# Side-chain substitutions in a plastocyanin minibinder

Target, plastocyanin: MTLLTRRATLRLAATSFALPLAAAMARADGHATNHTVVIKDFAFTPANLQIKAGDTVTWVNQDSAQHSAWESTNNAFDIGLLSTGQSASLTFARAGAFNYRCRPHGNMRGSITIS

Starting binder: QRYFAEALRRVTTAEALERVLDDMEAFVEREAKRVGKNAAEALAQLKLHIQNTKAHARKWAAKNGGKLTPKQLKKLKANGFSYLEDYREILQ

The predicted pose of the binder on its target:
Amino acid sequence: MTLLTRRATLRLAATSFALPLAAAMARADGHATNHTVVIKDFAFTPANLQIKAGDTVTWVNQDSAQHSAWESTNNAFDIGLLSTGQSASLTFARAGAFNYRCRPHGNMRGSITIS
Amino acid sequence: QRYFAEALRRVTTAEALERVLDDMEAFVEREAKRVGKNAAEALAQLKLHIQNTKAHARKWAAKNGGKLTPKQLKKLKANGFSYLEDYREILQ
């Protein structure tokens, strides 16, 4: 019981039980991160976003013009038109990459890389 | 339509941009009265996007002595070209 734990701890205690436990706790507590993309002046900021699988991306429109984020090549997503101050979120479950644009403003482009 | 694209290319000032966008907006409005219901609804949305680009140009110019920077002008002209392409797709 305690001997097994202490022996495993001692053989693995030089292994920084606090560190493995902290890392395990961080992974247990460290879940999806939310990343904000600000839409302002007909641009996505950041334009090129790198995230982890399971993370969420939130677009917030700060322009008076309406904007969207649309993966037009495969129609993988379209958050719809956001009016001033509106936001929308998507969670990206799997590794991959997307290039997207604003629907009415084709020169507004962004990318998301998921690892 | 070729007329608007050529006019947009020649734009170098906030005033010229607004004049071209005004003409585009008026054209889209007239076309919305001429076409069927689905196309008219799409053109109404396109008109709104043109109006919002004009409003944004005015907001930017107001912060810079009535002028747009070259970068701002480039972005707004690109919007104008996007609206011409959208118009063509709506009427195809």
């Amino acid at each position: 019981m305690t001997l097994l734990t202490r022996r495993a701890t001692l053989r693995l205690a030089a292994t920084s039980f606090a560190l493995p436990l902290a890392a395990a706790m961080a992974r247990a507590d460290g879940h999806a991160t939310n990343h904000t993309v600000v839409i302002k002046d007909f641009a996505f900021t950041p334009a090129n976003l790198q995230i982890k699988a399971g993370d969420t991306v939130t677009w917030v429109n700060q322009d008076s013009a309406q904007h969207s984020a649309w993966e037009s090549t495969n129609n993988a997503f379209d958050i719809g038109l956001l009016s001033t101050g509106q936001s929308a979120s998507l969670t990206f479950a799997r590794a991959g990459a997307f290039n997207y644009r604003c629907r009415p403003h084709g020169n507004m482009r962004g990318s998301i890389t998921i690892s | 339509q070729r007329y608007f694209a050529e006019a947009l290319r020649r734009v170098t000032t906030a005033e010229a941009l607004e004049r071209v966008l005004d003409d585009m907006e008026a054209f889209v409005e007239r076309e919305a009265k001429r076409v069927g219901k689905n196309a008219a609804e799409a053109l109404a949305q396109l008109k709104l996007h043109i109006q919002n680009t004009k409003a944004h140009a005015r907001k930017w110019a107001a912060k810079n002595g009535g002028k747009l920077t070259p970068k701002q002008l480039k972005k707004l002209k690109a919007n104008g070209f996007s609206y011409l392409e959208d118009y063509r797709e709506i009427l195809q």

The structures and binding effects described here all come from prediction, and none was measured.

Design 1. H56Y and K59T changed binder helix 3, where H56 hydrogen-bonded to target D41 and lay against F42, while K59 had no steady partner. Predicted affinity was far lower, and no reliable pose emerged. Tyrosine may have been too large to replace histidine, though the two effects could not be separated.

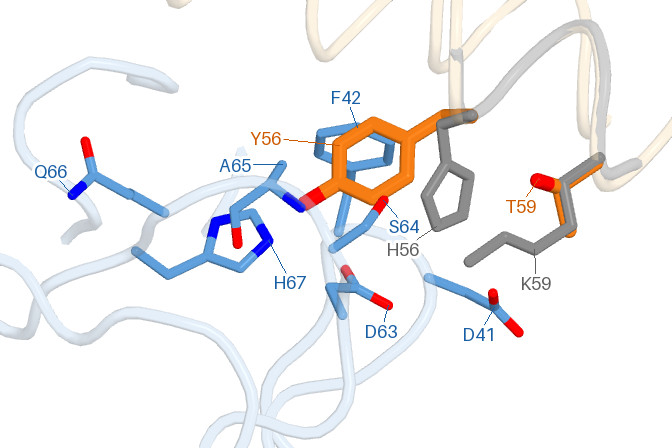
H56Y and K59T laid onto the baseline pose near target D41 and F42, with old side chains gray, new ones orange and target residues blue. Throughout, dashed lines are the polar contacts of just the one model drawn; some don't hold up in repeat predictions, and the text doesn't count them.

Design 2. T53W replaced a helix 3 threonine that only grazed target F42. Computed binding went down sharply. The binder could not be placed with confidence, perhaps because there was no room for an indole beside F42.

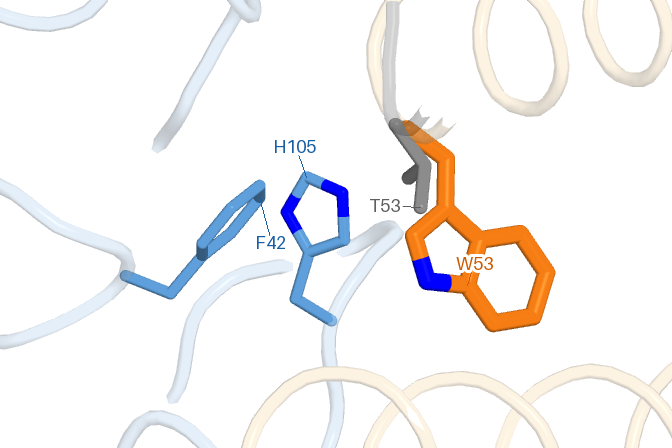
T53W laid onto the baseline pose near target F42 and H105.

Design 3. N52E altered a helix 3 residue resting against target A65. Predicted affinity was much higher, and this became the baseline. E52 kept that contact and added a hydrogen bond to the backbone of target Q66, probably because its extra methylene brought an acceptor within reach.

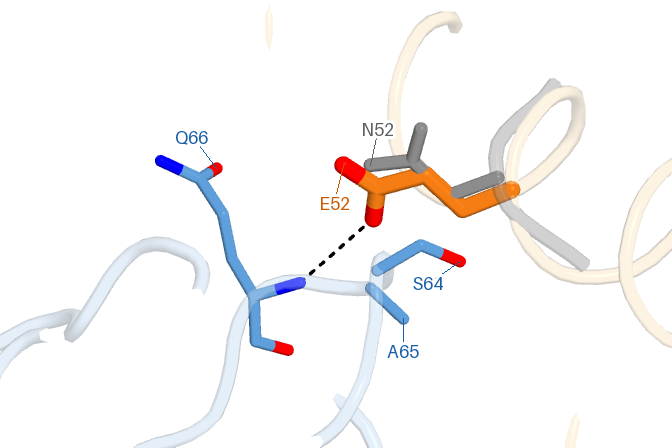
N52E beside target S64, A65 and Q66.

Design 4. H56L and N79Q came together: binder H56 engaged target D41 and F42, while N79, on helix 4, sat against target F42 and H105. Computed binding fell steeply, with no dependable pose. Leucine cannot hydrogen-bond to D41 as histidine did, and the longer glutamine may have crowded the target rings.

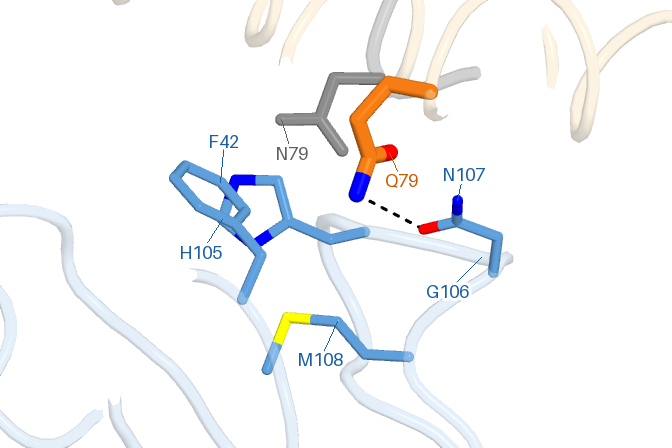
N79Q near target F42, H105 and N107.

Design 5. H49I was paired with K75H. On helix 3, H49 touched target L81 and P104; on helix 4, K75 hydrogen-bonded to the target's D41 backbone and leaned on F42. Predicted affinity dropped a long way. No convincing pose remained, so lost contacts at either position could have been responsible.

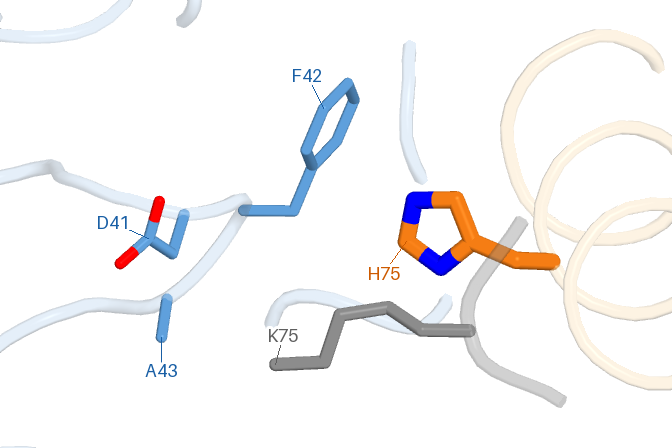
K75H near target D41, F42 and A43.

Design 6. N79D put a carboxylate where the binder's amide met target F42 and H105. Computed binding was far weaker, and the pose was uncertain. Since the shape hardly changed, the likely cost was burying a charge or losing the amide's donor group.

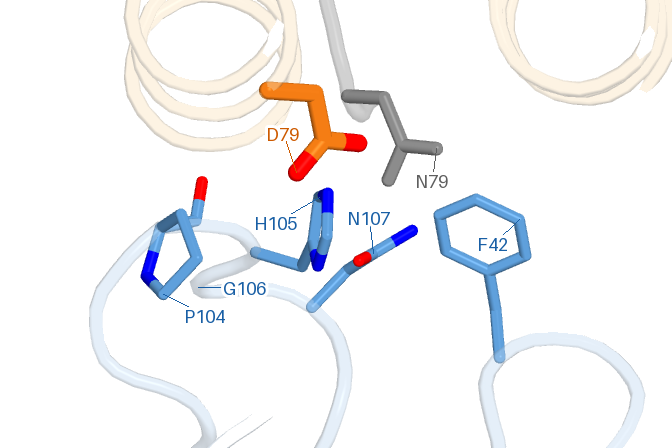
N79D beside target F42 and H105.

Design 7. E52Q and F81E changed a binder residue that met target A65 and the Q66 backbone, and a helix 4 residue with no steady target contact. Predicted affinity was higher, and both substitutions entered the baseline. Q52 kept the glutamate's contacts, and E81 found no stable partner. Binder H49 gained a hydrogen bond to target Q66 but left L81, while binder K75 lost its packing against target F42. A neutral amide may have suited this loop better, but neither substitution was tested alone.

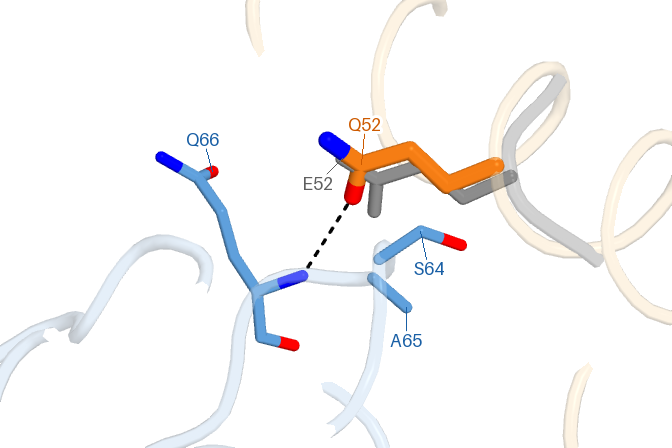
E52Q beside target S64, A65 and Q66.

Design 8. N79R introduced a long, positive side chain where the binder touched target F42 and H105. Computed binding went down heavily, leaving no trustworthy pose. Arginine was probably too bulky, or too costly to strip of water, at this site.

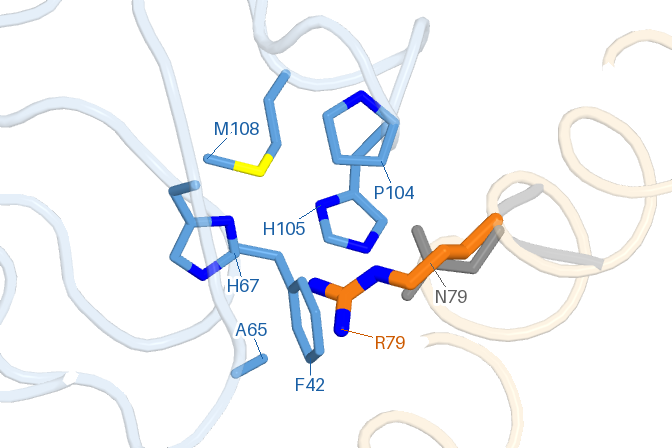
N79R laid onto the baseline pose near target F42, H67 and H105.

Design 9. L76F enlarged a helix 4 leucine that nestled against target F42. The result was a much lower predicted affinity. No clear binding mode emerged, suggesting that a rigid ring did not fit where the branched chain had, although both are hydrophobic.

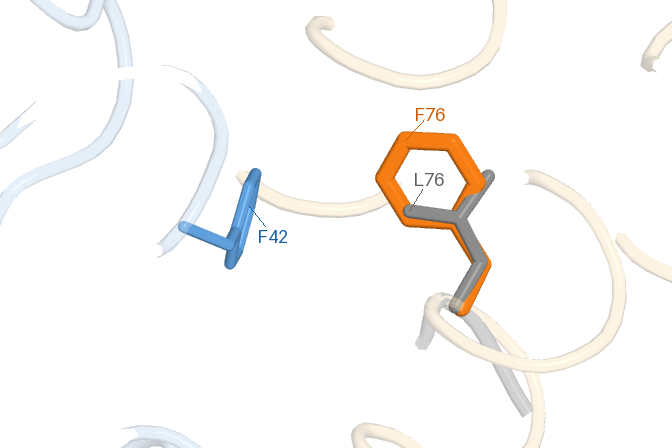
L76F next to target F42.

Design 10. Q52N shortened the binder side chain that touched target A65 and bonded to the Q66 backbone. Computed binding fell sharply. N52 still met A65, but the backbone bond disappeared, as did the bond from binder H49 to target Q66. With the amide chemistry unchanged, this pointed to reach as the advantage shared by glutamine and glutamate.

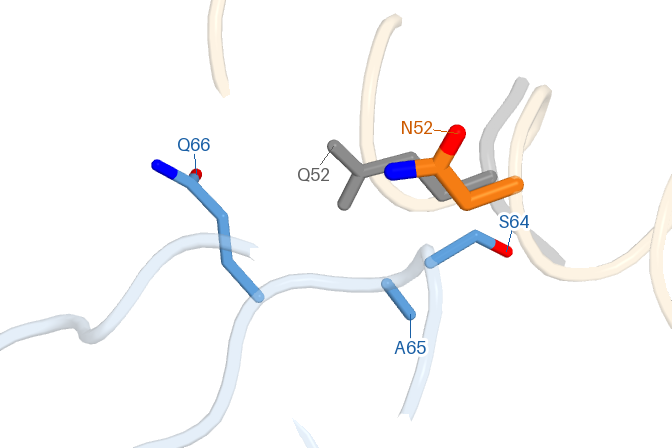
Q52N beside target S64, A65 and Q66.

Design 11. K75H, this time alone, replaced the binder lysine that bonded to the backbone of target D41. Predicted affinity was far lower. H75 merely brushed target F42 and N107, apparently too short to deliver a donor to that backbone.

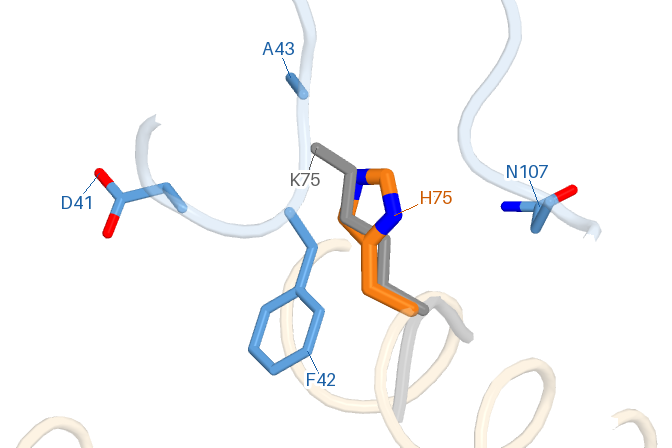
K75H among target D41, F42 and N107.

Design 12. Y83Q removed a helix 4 tyrosine that both pressed against target H105 and hydrogen-bonded to it. Computed binding went down greatly, and the binder had no assured placement. Glutamine can form hydrogen bonds, but it probably lacked the reach and broad surface of the ring.

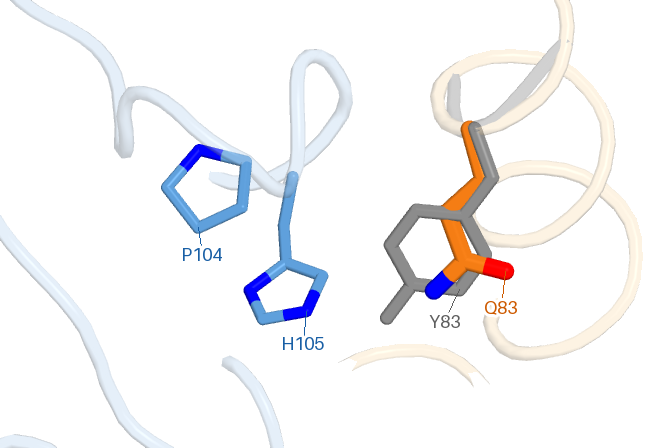
Y83Q laid onto the baseline pose near target P104 and H105.

Design 13. N79D was repeated on the baseline carrying Q52 and E81, in which N79 still lay against target F42 and H105. Predicted affinity was again much lower, with no reliable pose. The poor tolerance of aspartate therefore seemed to belong to the site itself.

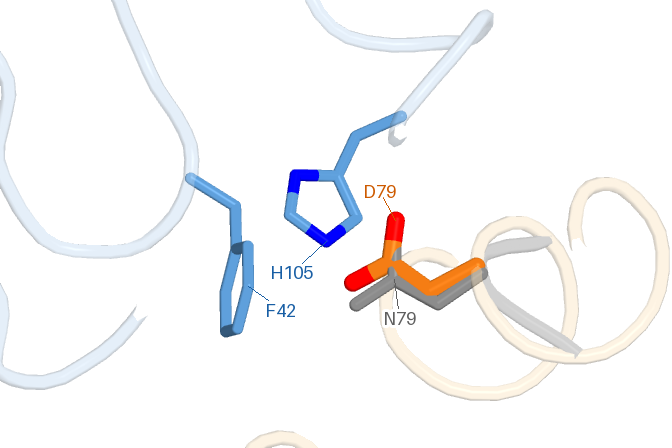
N79D laid onto the baseline pose beside target F42 and H105.

Design 14. H49F exchanged the binder histidine that bonded to target Q66 and rested on P104. Computed binding was essentially unchanged, and the baseline kept H49. F49 lay against target L81 and P104, while binder Q52 gained a hydrogen bond to target Q66. These gains plausibly offset the loss of the histidine's bond.

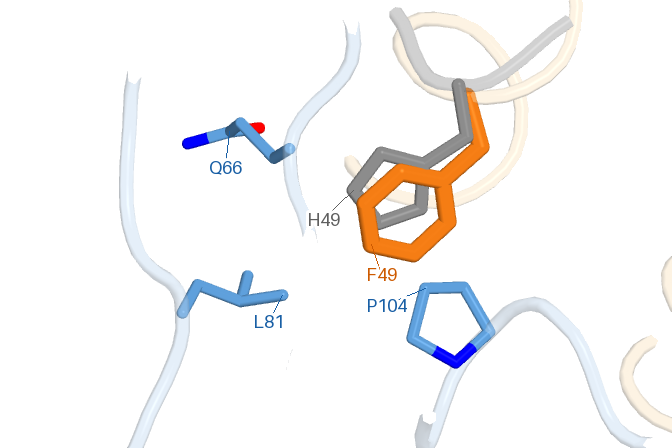
H49F among target Q66, L81 and P104.

Design 15. K75L and Y83F made two binder side chains nonpolar: K75 had bonded to the target's D41 backbone, and Y83 had bonded to and lain against target H105. Predicted affinity fell far below the baseline, and no pose was convincing. Losing the hydrogen bonds was the likely cause, though the value of the tyrosine hydroxyl alone remained unknown.

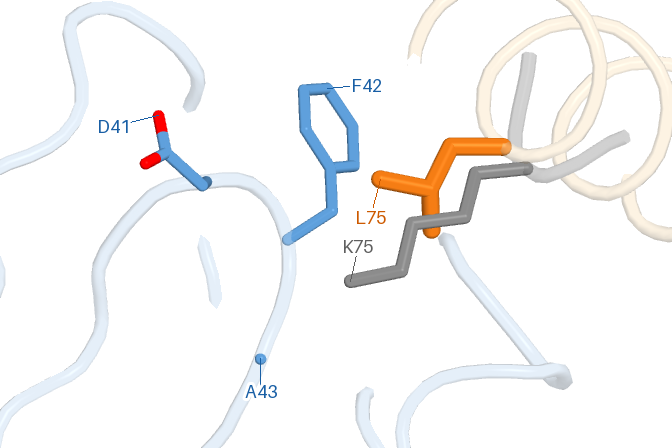
K75L near target D41, F42 and A43.

Design 16. D86N neutralized a helix 4 aspartate that only skimmed target P104. Computed binding went up, making this the baseline. N86 hydrogen-bonded to the P104 backbone, probably because an amide can donate to a carbonyl oxygen, as a carboxylate cannot. Elsewhere, target F42 regained its packing with binder K75 and lost that with binder W60.

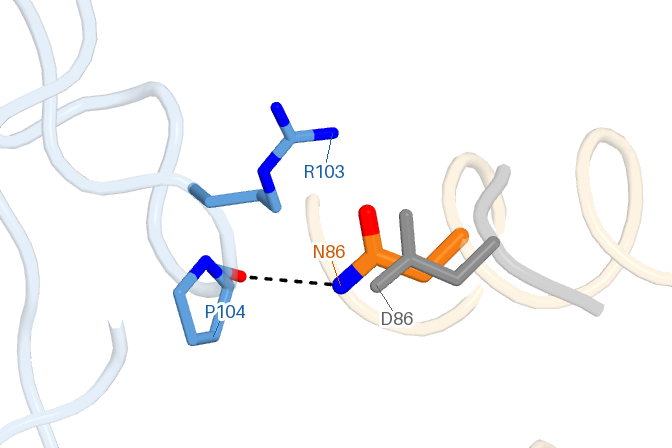
D86N beside target R103 and P104.

Design 17. Q45H accompanied N86W. Q45, on helix 3, lightly touched target Q66 and L81, while binder N86 bonded to the target's P104 backbone. Predicted affinity was much lower. H45 had no steady contact, and W86 lay on P104 without the hydrogen bond. Binder H49 also lost its bond to target Q66, and binder K75 and S82 their packing against target F42 and H105, respectively. The bulky indole may have shifted the interface, although Q45H could have contributed.

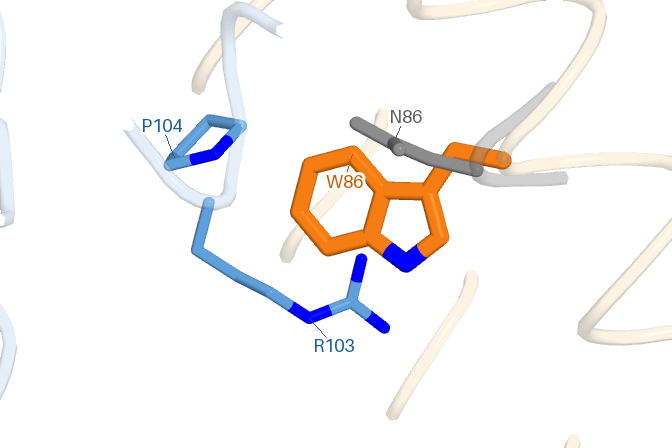
N86W beside target R103 and P104.

Design 18. K75Y and N86E replaced the binder residues bonded to the backbones of target D41 and P104, respectively; K75 also leaned on target F42. Computed binding dropped steeply, without a dependable pose. Glutamate cannot donate as asparagine did, and tyrosine probably could not follow the lysine's flexible path, but their shares of the loss were unresolved.

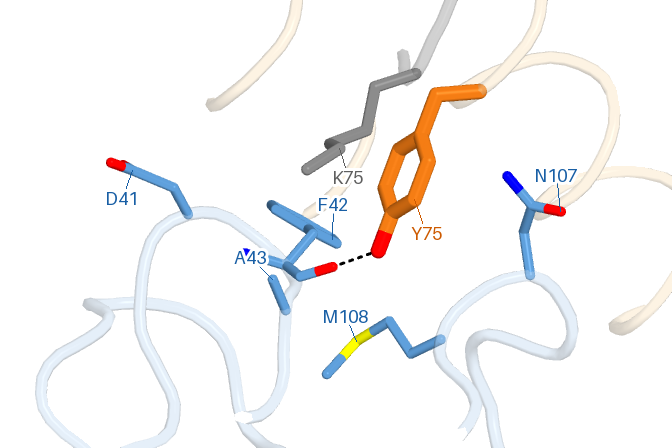
K75Y near target D41, F42 and N107.

The best overall was design 16, which carried N52Q, F81E and D86N and had a far higher predicted affinity than the starting binder, with a confidently modelled interface.

Final binder: QRYFAEALRRVTTAEALERVLDDMEAFVEREAKRVGKNAAEALAQLKLHIQQTKAHARKWAAKNGGKLTPKQLKKLKANGESYLENYREILQ

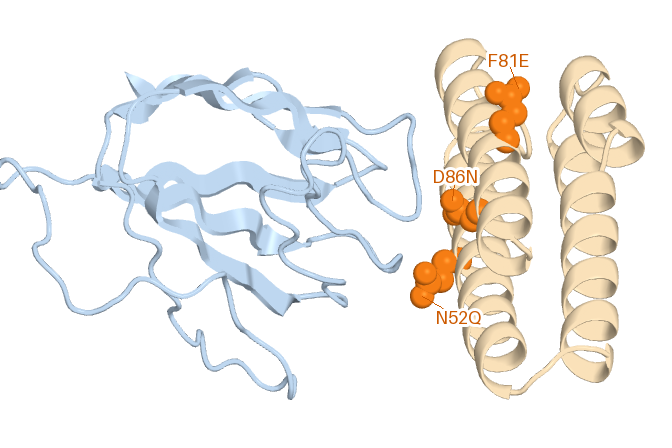
The final complex, with the target pale blue, the binder pale orange and the side chains that differ from the start as orange spheres.

Against this target, the predictions favored polar side chains able to reach the backbone of its loops. That meant glutamine or glutamate at binder position 52 for target Q66, lysine at 75 for target D41, and asparagine at 86 for target P104. Around target F42 and H105, they favored keeping binder H56, L76, N79 and Y83: a hydrogen-bonding ring, a branched aliphatic chain, a small neutral amide and a phenol, although H56 was only ever changed alongside another residue. Binder position 49, against target P104, accepted histidine or phenylalanine about equally. The changes to avoid, by these predictions, were added bulk at binder positions 53 and 76, either charge at 79, shorter side chains at 52 and 75, and loss of the tyrosine at 83.